The target is a polyketide cyclase/dehydrase/lipid transport protein from Actinomycetes, and the starting design is an 85-residue minibinder. The effects and structures described here are a structural model's predictions, plausible but untested by experiment.

Target sequence: MLLNELDALPTLWEVQGTVAAPVAAVAELLLAVTAGRVGDDNLLVLARASAARQGAMTVVADGHTFRAELAGHVEPVEIQVDGCRLAVQSWYGGVHAVTACSTGTRVVHRVQRVLPEHPGFAPGIAELGMRTRMARDLQQVLAVIADRLGC

Starting design: SIRRGGKMYALLRTPEGGLVPLDIELREDGKAVINGAEYTAEEAERLLDFLRFILKEVEFDSEEDAEDKEADIEALEDAIKRVLQ

The predicted pose of the binder on its target:
């Protein structure tokens, strides 16, 4: 699904935070995606997968998009970026958007249901506690960005 | 919990401490029945892989979580292997 199509889907949950830094500096760190073995340069990918945080994840470039391949999993995670957004997609979409605000940069994370045609009971399990995890993961990423930028 | 052949049963622990039964029957026509619903082999593999992915990403609050989580992941991995046959 294209980034604009994903971002237009109904929002399941939304969480947000701010960093006391210019939007260009925050975007350079948050929206960075590079091909290869996942490291600190893929902060939003790292926040979404514990396997990626342990070095079990590889990003593959595919034209203007990326895919994250996780060892032992059937489907890769699709990744799309533009100048102000990073989208990560599997059964659930997640769009992180950066905007300038009076105190620096606002980061908003919105989650959408993509879901295959026959998801069965899996959404009921996956969605339990999801907003709490989203909020925690966002705060962890923002803390890393603040540390790197000296704020 | 997991046997080669036709049937498997497991209890999956949710992040909030609940239990979800996982009842899998592999039919001779190549379909799977999971918790009473029919899936193609491809659909069943995707469902079980997604559940495995969710369980690997979830942190549990329980003091005995590591062993229970590993058992749930092993059950899902074995279910995926059986569906691929």
């Amino acid at each position: 699904m294209l980034l604009n199509e994903l971002d237009a889907l109904p929002t399941l949950w939304e969480v947000q935070g701010t960093v006391a830094a210019p939007v260009a500096a925050v975007a350079e760190l948050l929206l960075a995606v590079t091909a290869g073995r996942v490291g600190d340069d893929n902060l939003l990918v790292l926040a979404r997968a514990s396997a990626a945080r342990q070095g079990a994840m590889t990003v593959v470039a595919d034209g203007h998009t990326f895919r994250a391949e996780l060892a032992g999993h059937v489907e890769p995670v699709e990744i799309q970026v533009d100048g102000c957004r990073l989208a990560v997609q599997s059964w659930y979409g997640g769009v992180h958007a950066v905007t300038a605000c009076s105190t620096g940069t606002r980061v908003v994370h919105r989650v959408q249901r993509v879901l295959p045609e026959h998801p069965g009971f899996a959404p009921g399990i996956a969605e339990l506690g999801m907003r709490t995890r989203m909020a925690r993961d966002l705060q962890q990423v923002l803390a890393v960005i603040a540390d790197r930028l000296g704020c | 919990s997991i046997r080669r052949g036709g049937k498997m049963y497991a209890l999956l622990r949710t992040p909030e401490g609940g239990l979800v039964p996982l009842d899998i029957e592999l039919r001779e026509d190549g379909k799977a029945v999971i918790n009473g619903a029919e899936y193609t082999a491809e659909e069943a593999e995707r469902l079980l892989d997604f559940l495995r992915f969710i369980l690997k990403e979830v942190e549990f609050d329980s003091e005995e979580d590591a062993e229970d989580k590993e058992a749930d992941i092993e059950a899902l991995e074995d279910a995926i292997k059986r569906v691929l046959q």

The binder lays its first helix across the target. From that helix, L47, F50, L51 and I54 meet a hydrophobic patch formed by the target's W91, Y92, F121, A122 and A126, while R46, D49 and R52 make polar contacts with the target loop from G72 to E75. Beside the helix, the binder's V20, L22, I34 and N35 gather around target F121. Each candidate is compared with the parent sequence, the best design so far.

## Candidate 1: position 35

What does N35->M do? It is predicted to weaken binding. In the parent sequence, this loop asparagine rests against target F121. Methionine might seem a natural partner for an aromatic ring, but the model cannot place the new binder reliably. The loop may depend on asparagine's short, polar side chain for its shape.

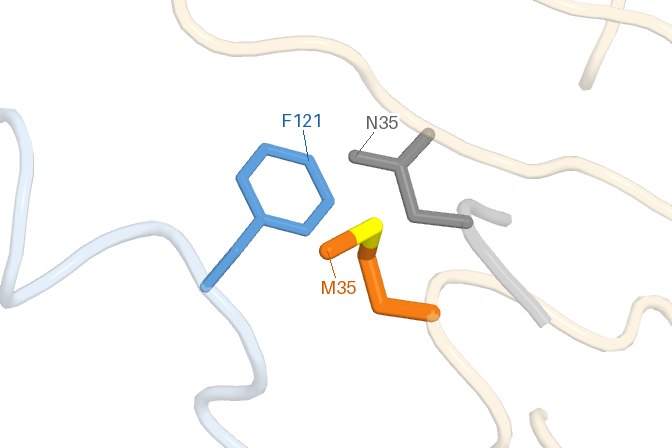
N35->M beside target F121, with the old side chain in gray, the new one in orange and target residues in blue. In every panel, a dashed line is a polar contact in that particular model; the description keeps to bonds found in a majority of the models.

## Candidate 2: positions 20, 54 and 58

How do V20->L, I54->Y and V58->D fare together? Predicted binding weakens. The binder's V20 normally lies against target F121 and I125, its I54 meets target A126, and its V58 grazes target R133. No dependable complex emerges, so crowding by the two larger side chains is only a guess.

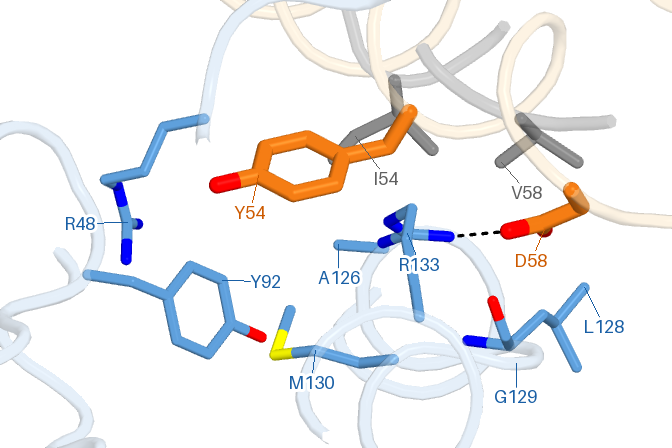
I54->Y and V58->D near target Y92, A126, L128 and R133.

## Candidate 3: positions 50 and 51

What follows from F50->K with L51->M? The pair is predicted to weaken binding, and the binder's placement becomes uncertain. Binder F50 spans target W91, Y92, A122 and A126, while L51 covers target F121 and A122. Burying a charged lysine in this greasy patch is the likelier problem, though neither change is tested alone.

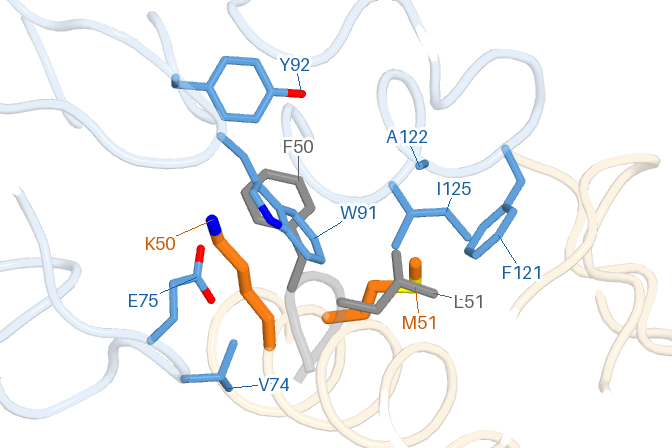
F50->K and L51->M near target W91, Y92, F121 and A122.

## Candidate 4: positions 34, 45 and 54

And I34->W, E45->Q and I54->L? Weaker binding is predicted. The original residues touch target F121, V74 and A126, respectively. Tryptophan may be too bulky for the cluster around F121, but with no trustworthy arrangement to inspect, the cause stays open.

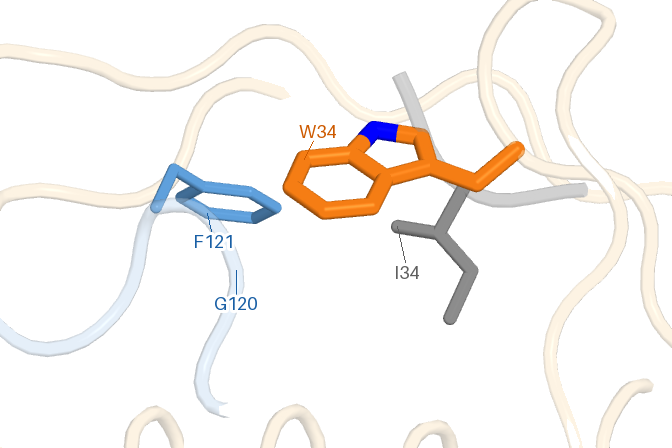
I34->W near target G120 and F121, with the variant laid onto the earlier design's pose.

## Candidate 5: positions 35 and 52

What happens with N35->I and R52->Y? They are predicted to weaken binding, with no clear docking position. A hydrophobic residue again replaces the asparagine beside target F121. Tyrosine, meanwhile, may be unable to reproduce the hydrogen bond from binder R52 to the backbone of target G72.

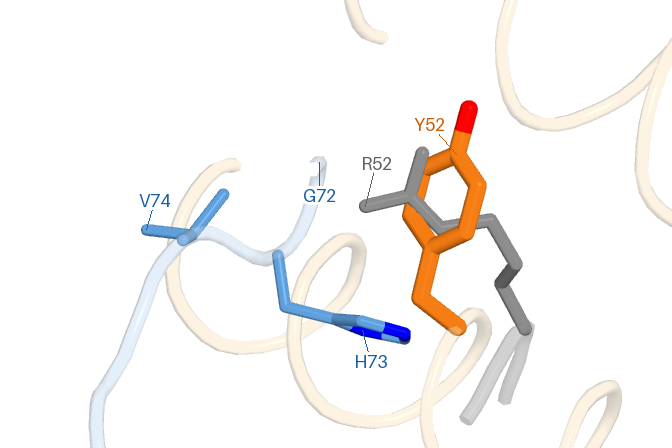
R52->Y near target G72, H73 and V74, with the variant laid onto the earlier design's pose.

## Candidate 6: positions 15, 54 and 60

What comes of P15->A, I54->S and F60->M? Together they are predicted to strengthen binding. The loop proline only brushed the target, whereas alanine lies against target L128 and forms a backbone-to-backbone hydrogen bond with target G124. Proline has no backbone NH to donate, which may explain the difference.

Binder S54 still meets target A126, and position 60 makes no lasting contact before or after. Binder E57 gains a salt bridge to target R53, while E16 leaves target L128. No single change can take the credit, and all three enter the parent sequence.

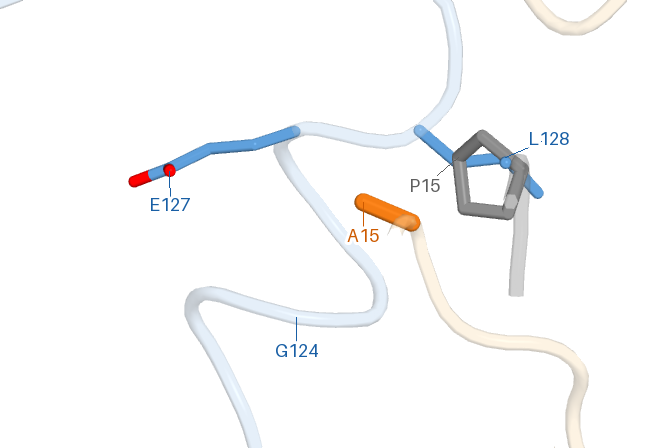
P15->A near target G124, E127 and L128, with the old binder laid onto the new pose.

## Candidate 7: positions 15, 45 and 57

Where do A15->P, E45->D and E57->Q lead? Predicted binding weakens sharply, and the model finds no convincing fit. Restoring proline probably costs the backbone bond to target G124. Neutral glutamine cannot keep the salt bridge to target R53, and the shorter aspartate may fall short of target V74.

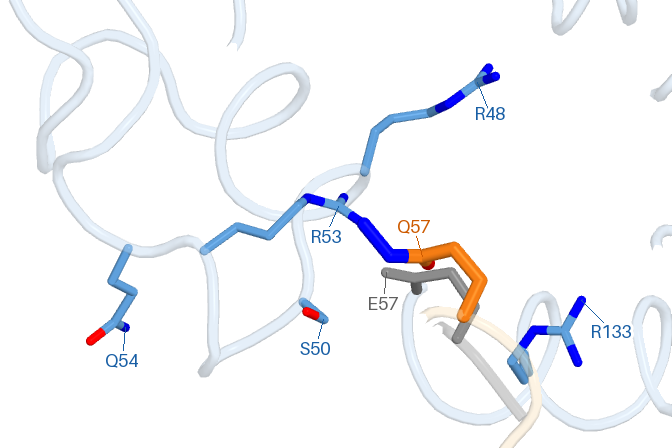
E57->Q near target S50, R53, Q54 and R133.

## Candidate 8: positions 13, 46 and 53

What is the effect of R13->K, R46->Q and F53->H? They are predicted to weaken binding greatly. Binder Q46 still touches target E75, but without arginine's salt bridge. Binder H53 gains a hydrogen bond to target H73 yet gives up phenylalanine's contact with target L70, and position 13 loses its faint contacts. The bridge from binder E57 to target R53 also goes, so lost charge pairing may outweigh the new hydrogen bonding.

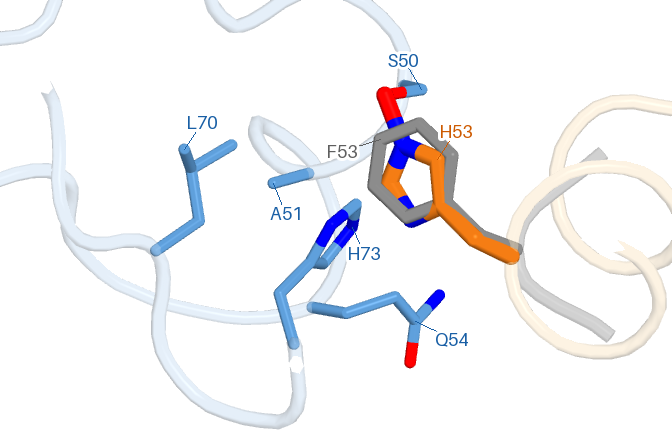
F53->H near target Q54, L70 and H73.

## Candidate 9: positions 15 and 56

How does the design respond to A15->Y and K56->F? Much weaker binding is predicted, with no settled arrangement. Binder A15 sits close against target G124 and L128, where tyrosine may not fit. The helix residue K56 rests on target Q54, a polar neighbor that may suit phenylalanine less well.

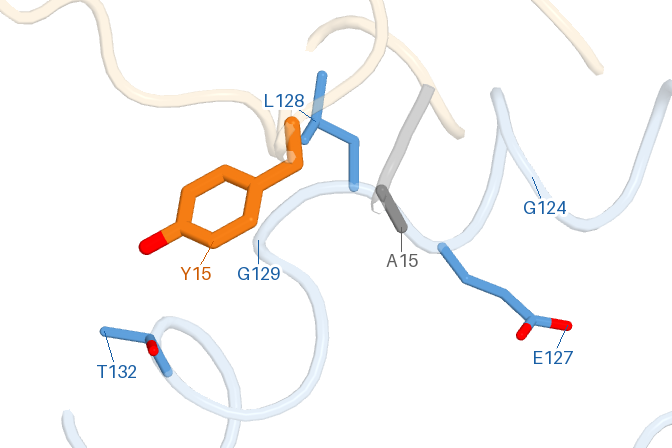
A15->Y near target G124, E127 and L128, with the variant laid onto the earlier design's pose.

## Candidate 10: positions 15 and 22

What about A15->L with L22->M? This is predicted to weaken binding. The strand residue M22 keeps the contact with target F121. Binder L15 touches target G124 and E127 but loses the backbone hydrogen bond. The whole binder shifts, gaining some packing while breaking its links to target G72 and R53. Position 15 seems to need a small side chain as well as a free backbone NH.

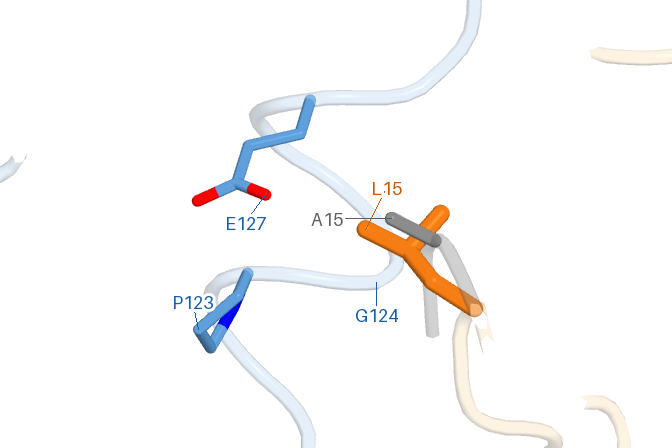
A15->L near target P123, G124 and E127, with the old binder laid onto the new pose.

## Candidate 11: positions 14 and 57

What do T14->S and E57->L bring? Predicted binding strengthens. Leucine gives up glutamate's salt bridge and hydrogen bonds but stays against target R133, whose long hydrocarbon stem can suit a nonpolar partner. The strand residue S14 touches target G124 more lightly than threonine did.

Binder A15 now packs against target G124 and E127, and S54 reaches target I125, although E59 loses its bridge to target R136. Closer seating may outweigh the polar losses. Both changes are carried forward.

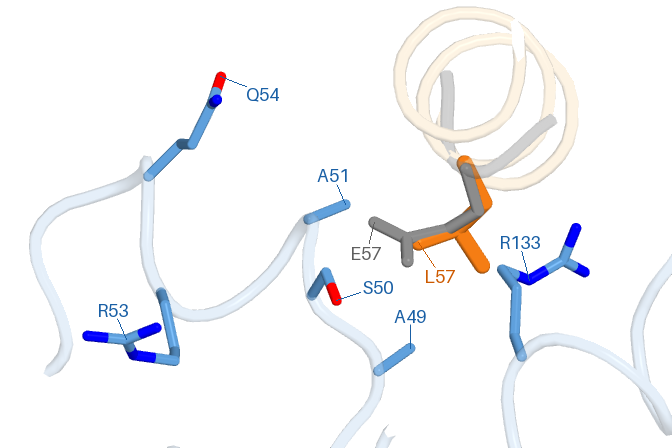
E57->L near target S50, R53, Q54 and R133.

## Candidate 12: position 57

What does L57->F do on its own? It is predicted to weaken binding. The ring touches target S50 as well as R133, and binder E59 regains its bridge to target R136. However, binder L51 trades target F121 for A122, and S54 leaves target I125. The bulkier residue may nudge the helix out of its preferred seat.

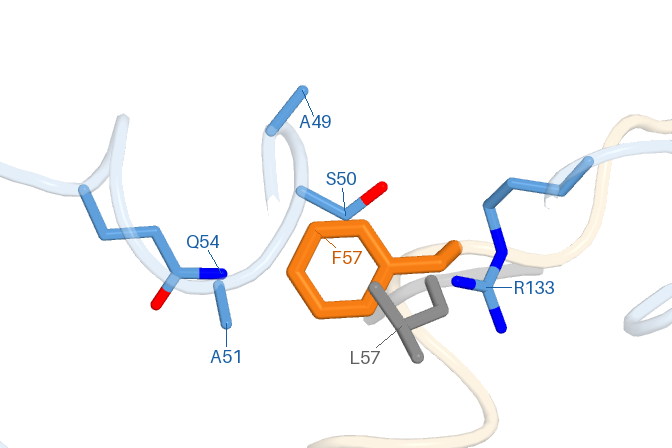
L57->F near target S50, Q54 and R133.

## Candidate 13: position 58

How does V58->F fare? Stronger binding is predicted. From the loop just past the helix, valine reaches only target L128, while phenylalanine covers both I125 and L128. The larger ring probably buries more of this hydrophobic surface. Other contacts rearrange, with binder F50 gaining target A122 and V20 losing target I125. This change joins the parent sequence.

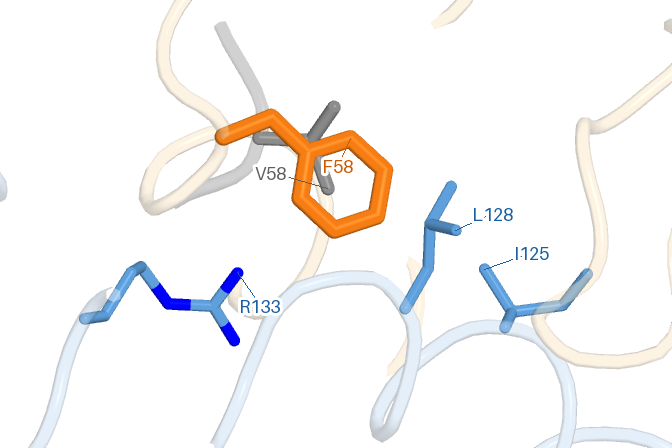
V58->F near target I125, L128 and R133.

## Candidate 14: positions 23 and 57

What results from D23->N and L57->E? They are predicted to weaken binding substantially. Position 23, on a strand, stays clear of the target either way. Binder E57 forms a salt bridge with target R133 but lacks leucine's contact with target S50, and binder Y39, F50 and K56 each lose a contact. A new charge pair apparently does not make up for poorer packing, though D23->N could also matter through the binder's fold.

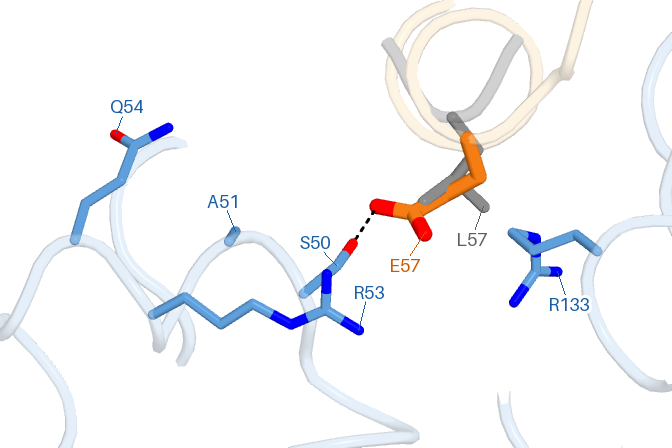
L57->E near target S50, R53, Q54 and R133.

## Candidate 15: positions 14, 49 and 58

What happens with S14->T, D49->R and F58->V? Predicted binding becomes far weaker. Binder D49 hydrogen-bonds to target H73 and the backbone of V74, whereas arginine, long and oppositely charged, only skims V74. Neighboring contacts from binder E45 and R52 disappear too. Valine at 58 gives up target I125, undoing a known predicted gain, while position 14 keeps the same light contacts.

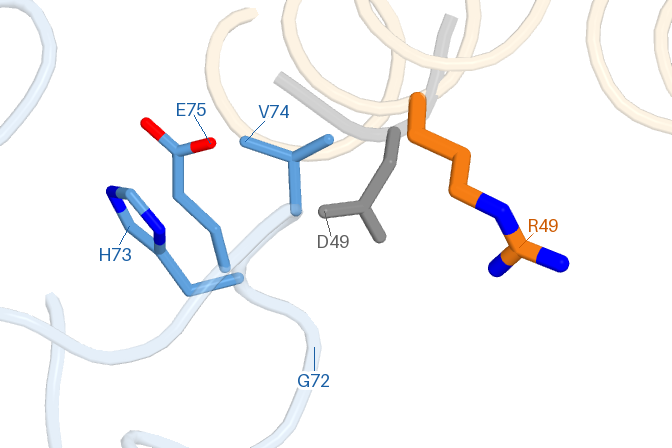
D49->R near target G72, H73, V74 and E75.

## Candidate 16: positions 53, 55 and 59

What do F53->Y, L55->S and E59->Q do together? They are predicted to weaken binding by a wide margin. Binder Q59 cannot keep glutamate's salt bridges to target R53 and R136. Binder Y53 stays on target H73 but swaps target S50 and Q54 for L70, and S55 loses a slight touch on target I125. Binder E43 also ends up near the like-charged target E117. Any of these could contribute.

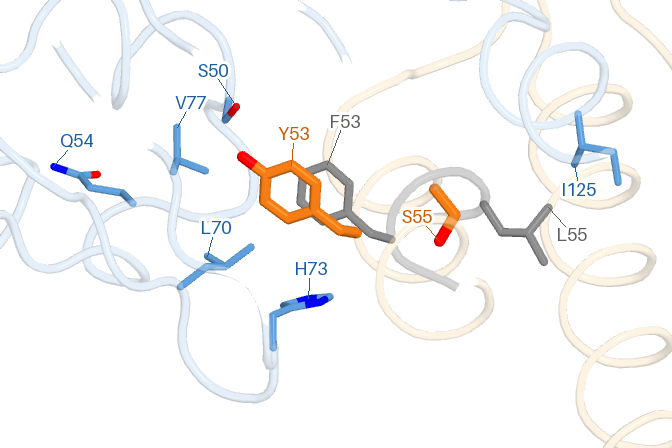
F53->Y and L55->S near target S50, Q54, L70, H73 and I125.

## What this target wants

Candidate 13 is the best design, with a confidently modelled interface and far stronger predicted binding than the start. It carries T14->S, P15->A, I54->S, E57->L, V58->F and F60->M.

Final design: SIRRGGKMYALLRSAEGGLVPLDIELREDGKAVINGAEYTAEEAERLLDFLRFSLKLFEMDSEEDAEDKEADIEALEDAIKRVLQ

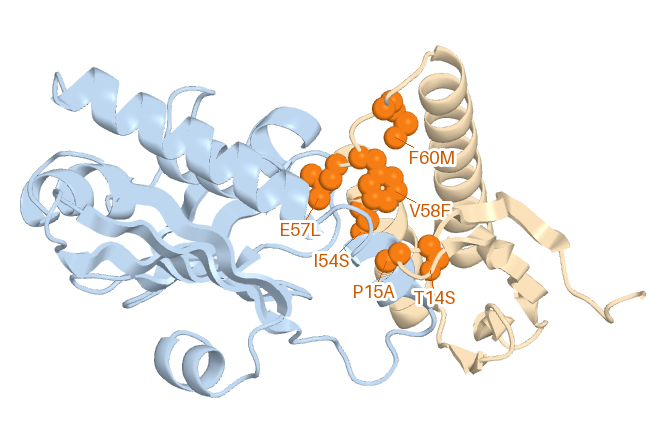
The whole final complex, with the target in pale blue, the binder in pale orange and the side chains that differ from the start as orange spheres.

The predictions favor a hydrophobic center, with binder L47, F50 and L51 on the patch around target W91, Y92 and F121, flanked by V20 and L22. They favor phenylalanine at binder position 58 to cover target I125 and L128, leucine at 57 against target R133, and asparagine over methionine at 35. These last preferences at 58 over valine, at 57 over phenylalanine and at 35 rest on single changes, while the rest is inferred from contacts and combined changes.

Small residues appear to suit binder positions 15 and 54, especially alanine at 15, whose backbone bonds to target G124. At the polar rim, the predictions favor binder R46 for target E75, D49 for target H73 and V74, R52 for target G72, and E59 for target R53 and R136. They argue against a charge at binder position 50, proline or bulk at 15, an aromatic ring at 57, and neutralizing or reversing those rim charges.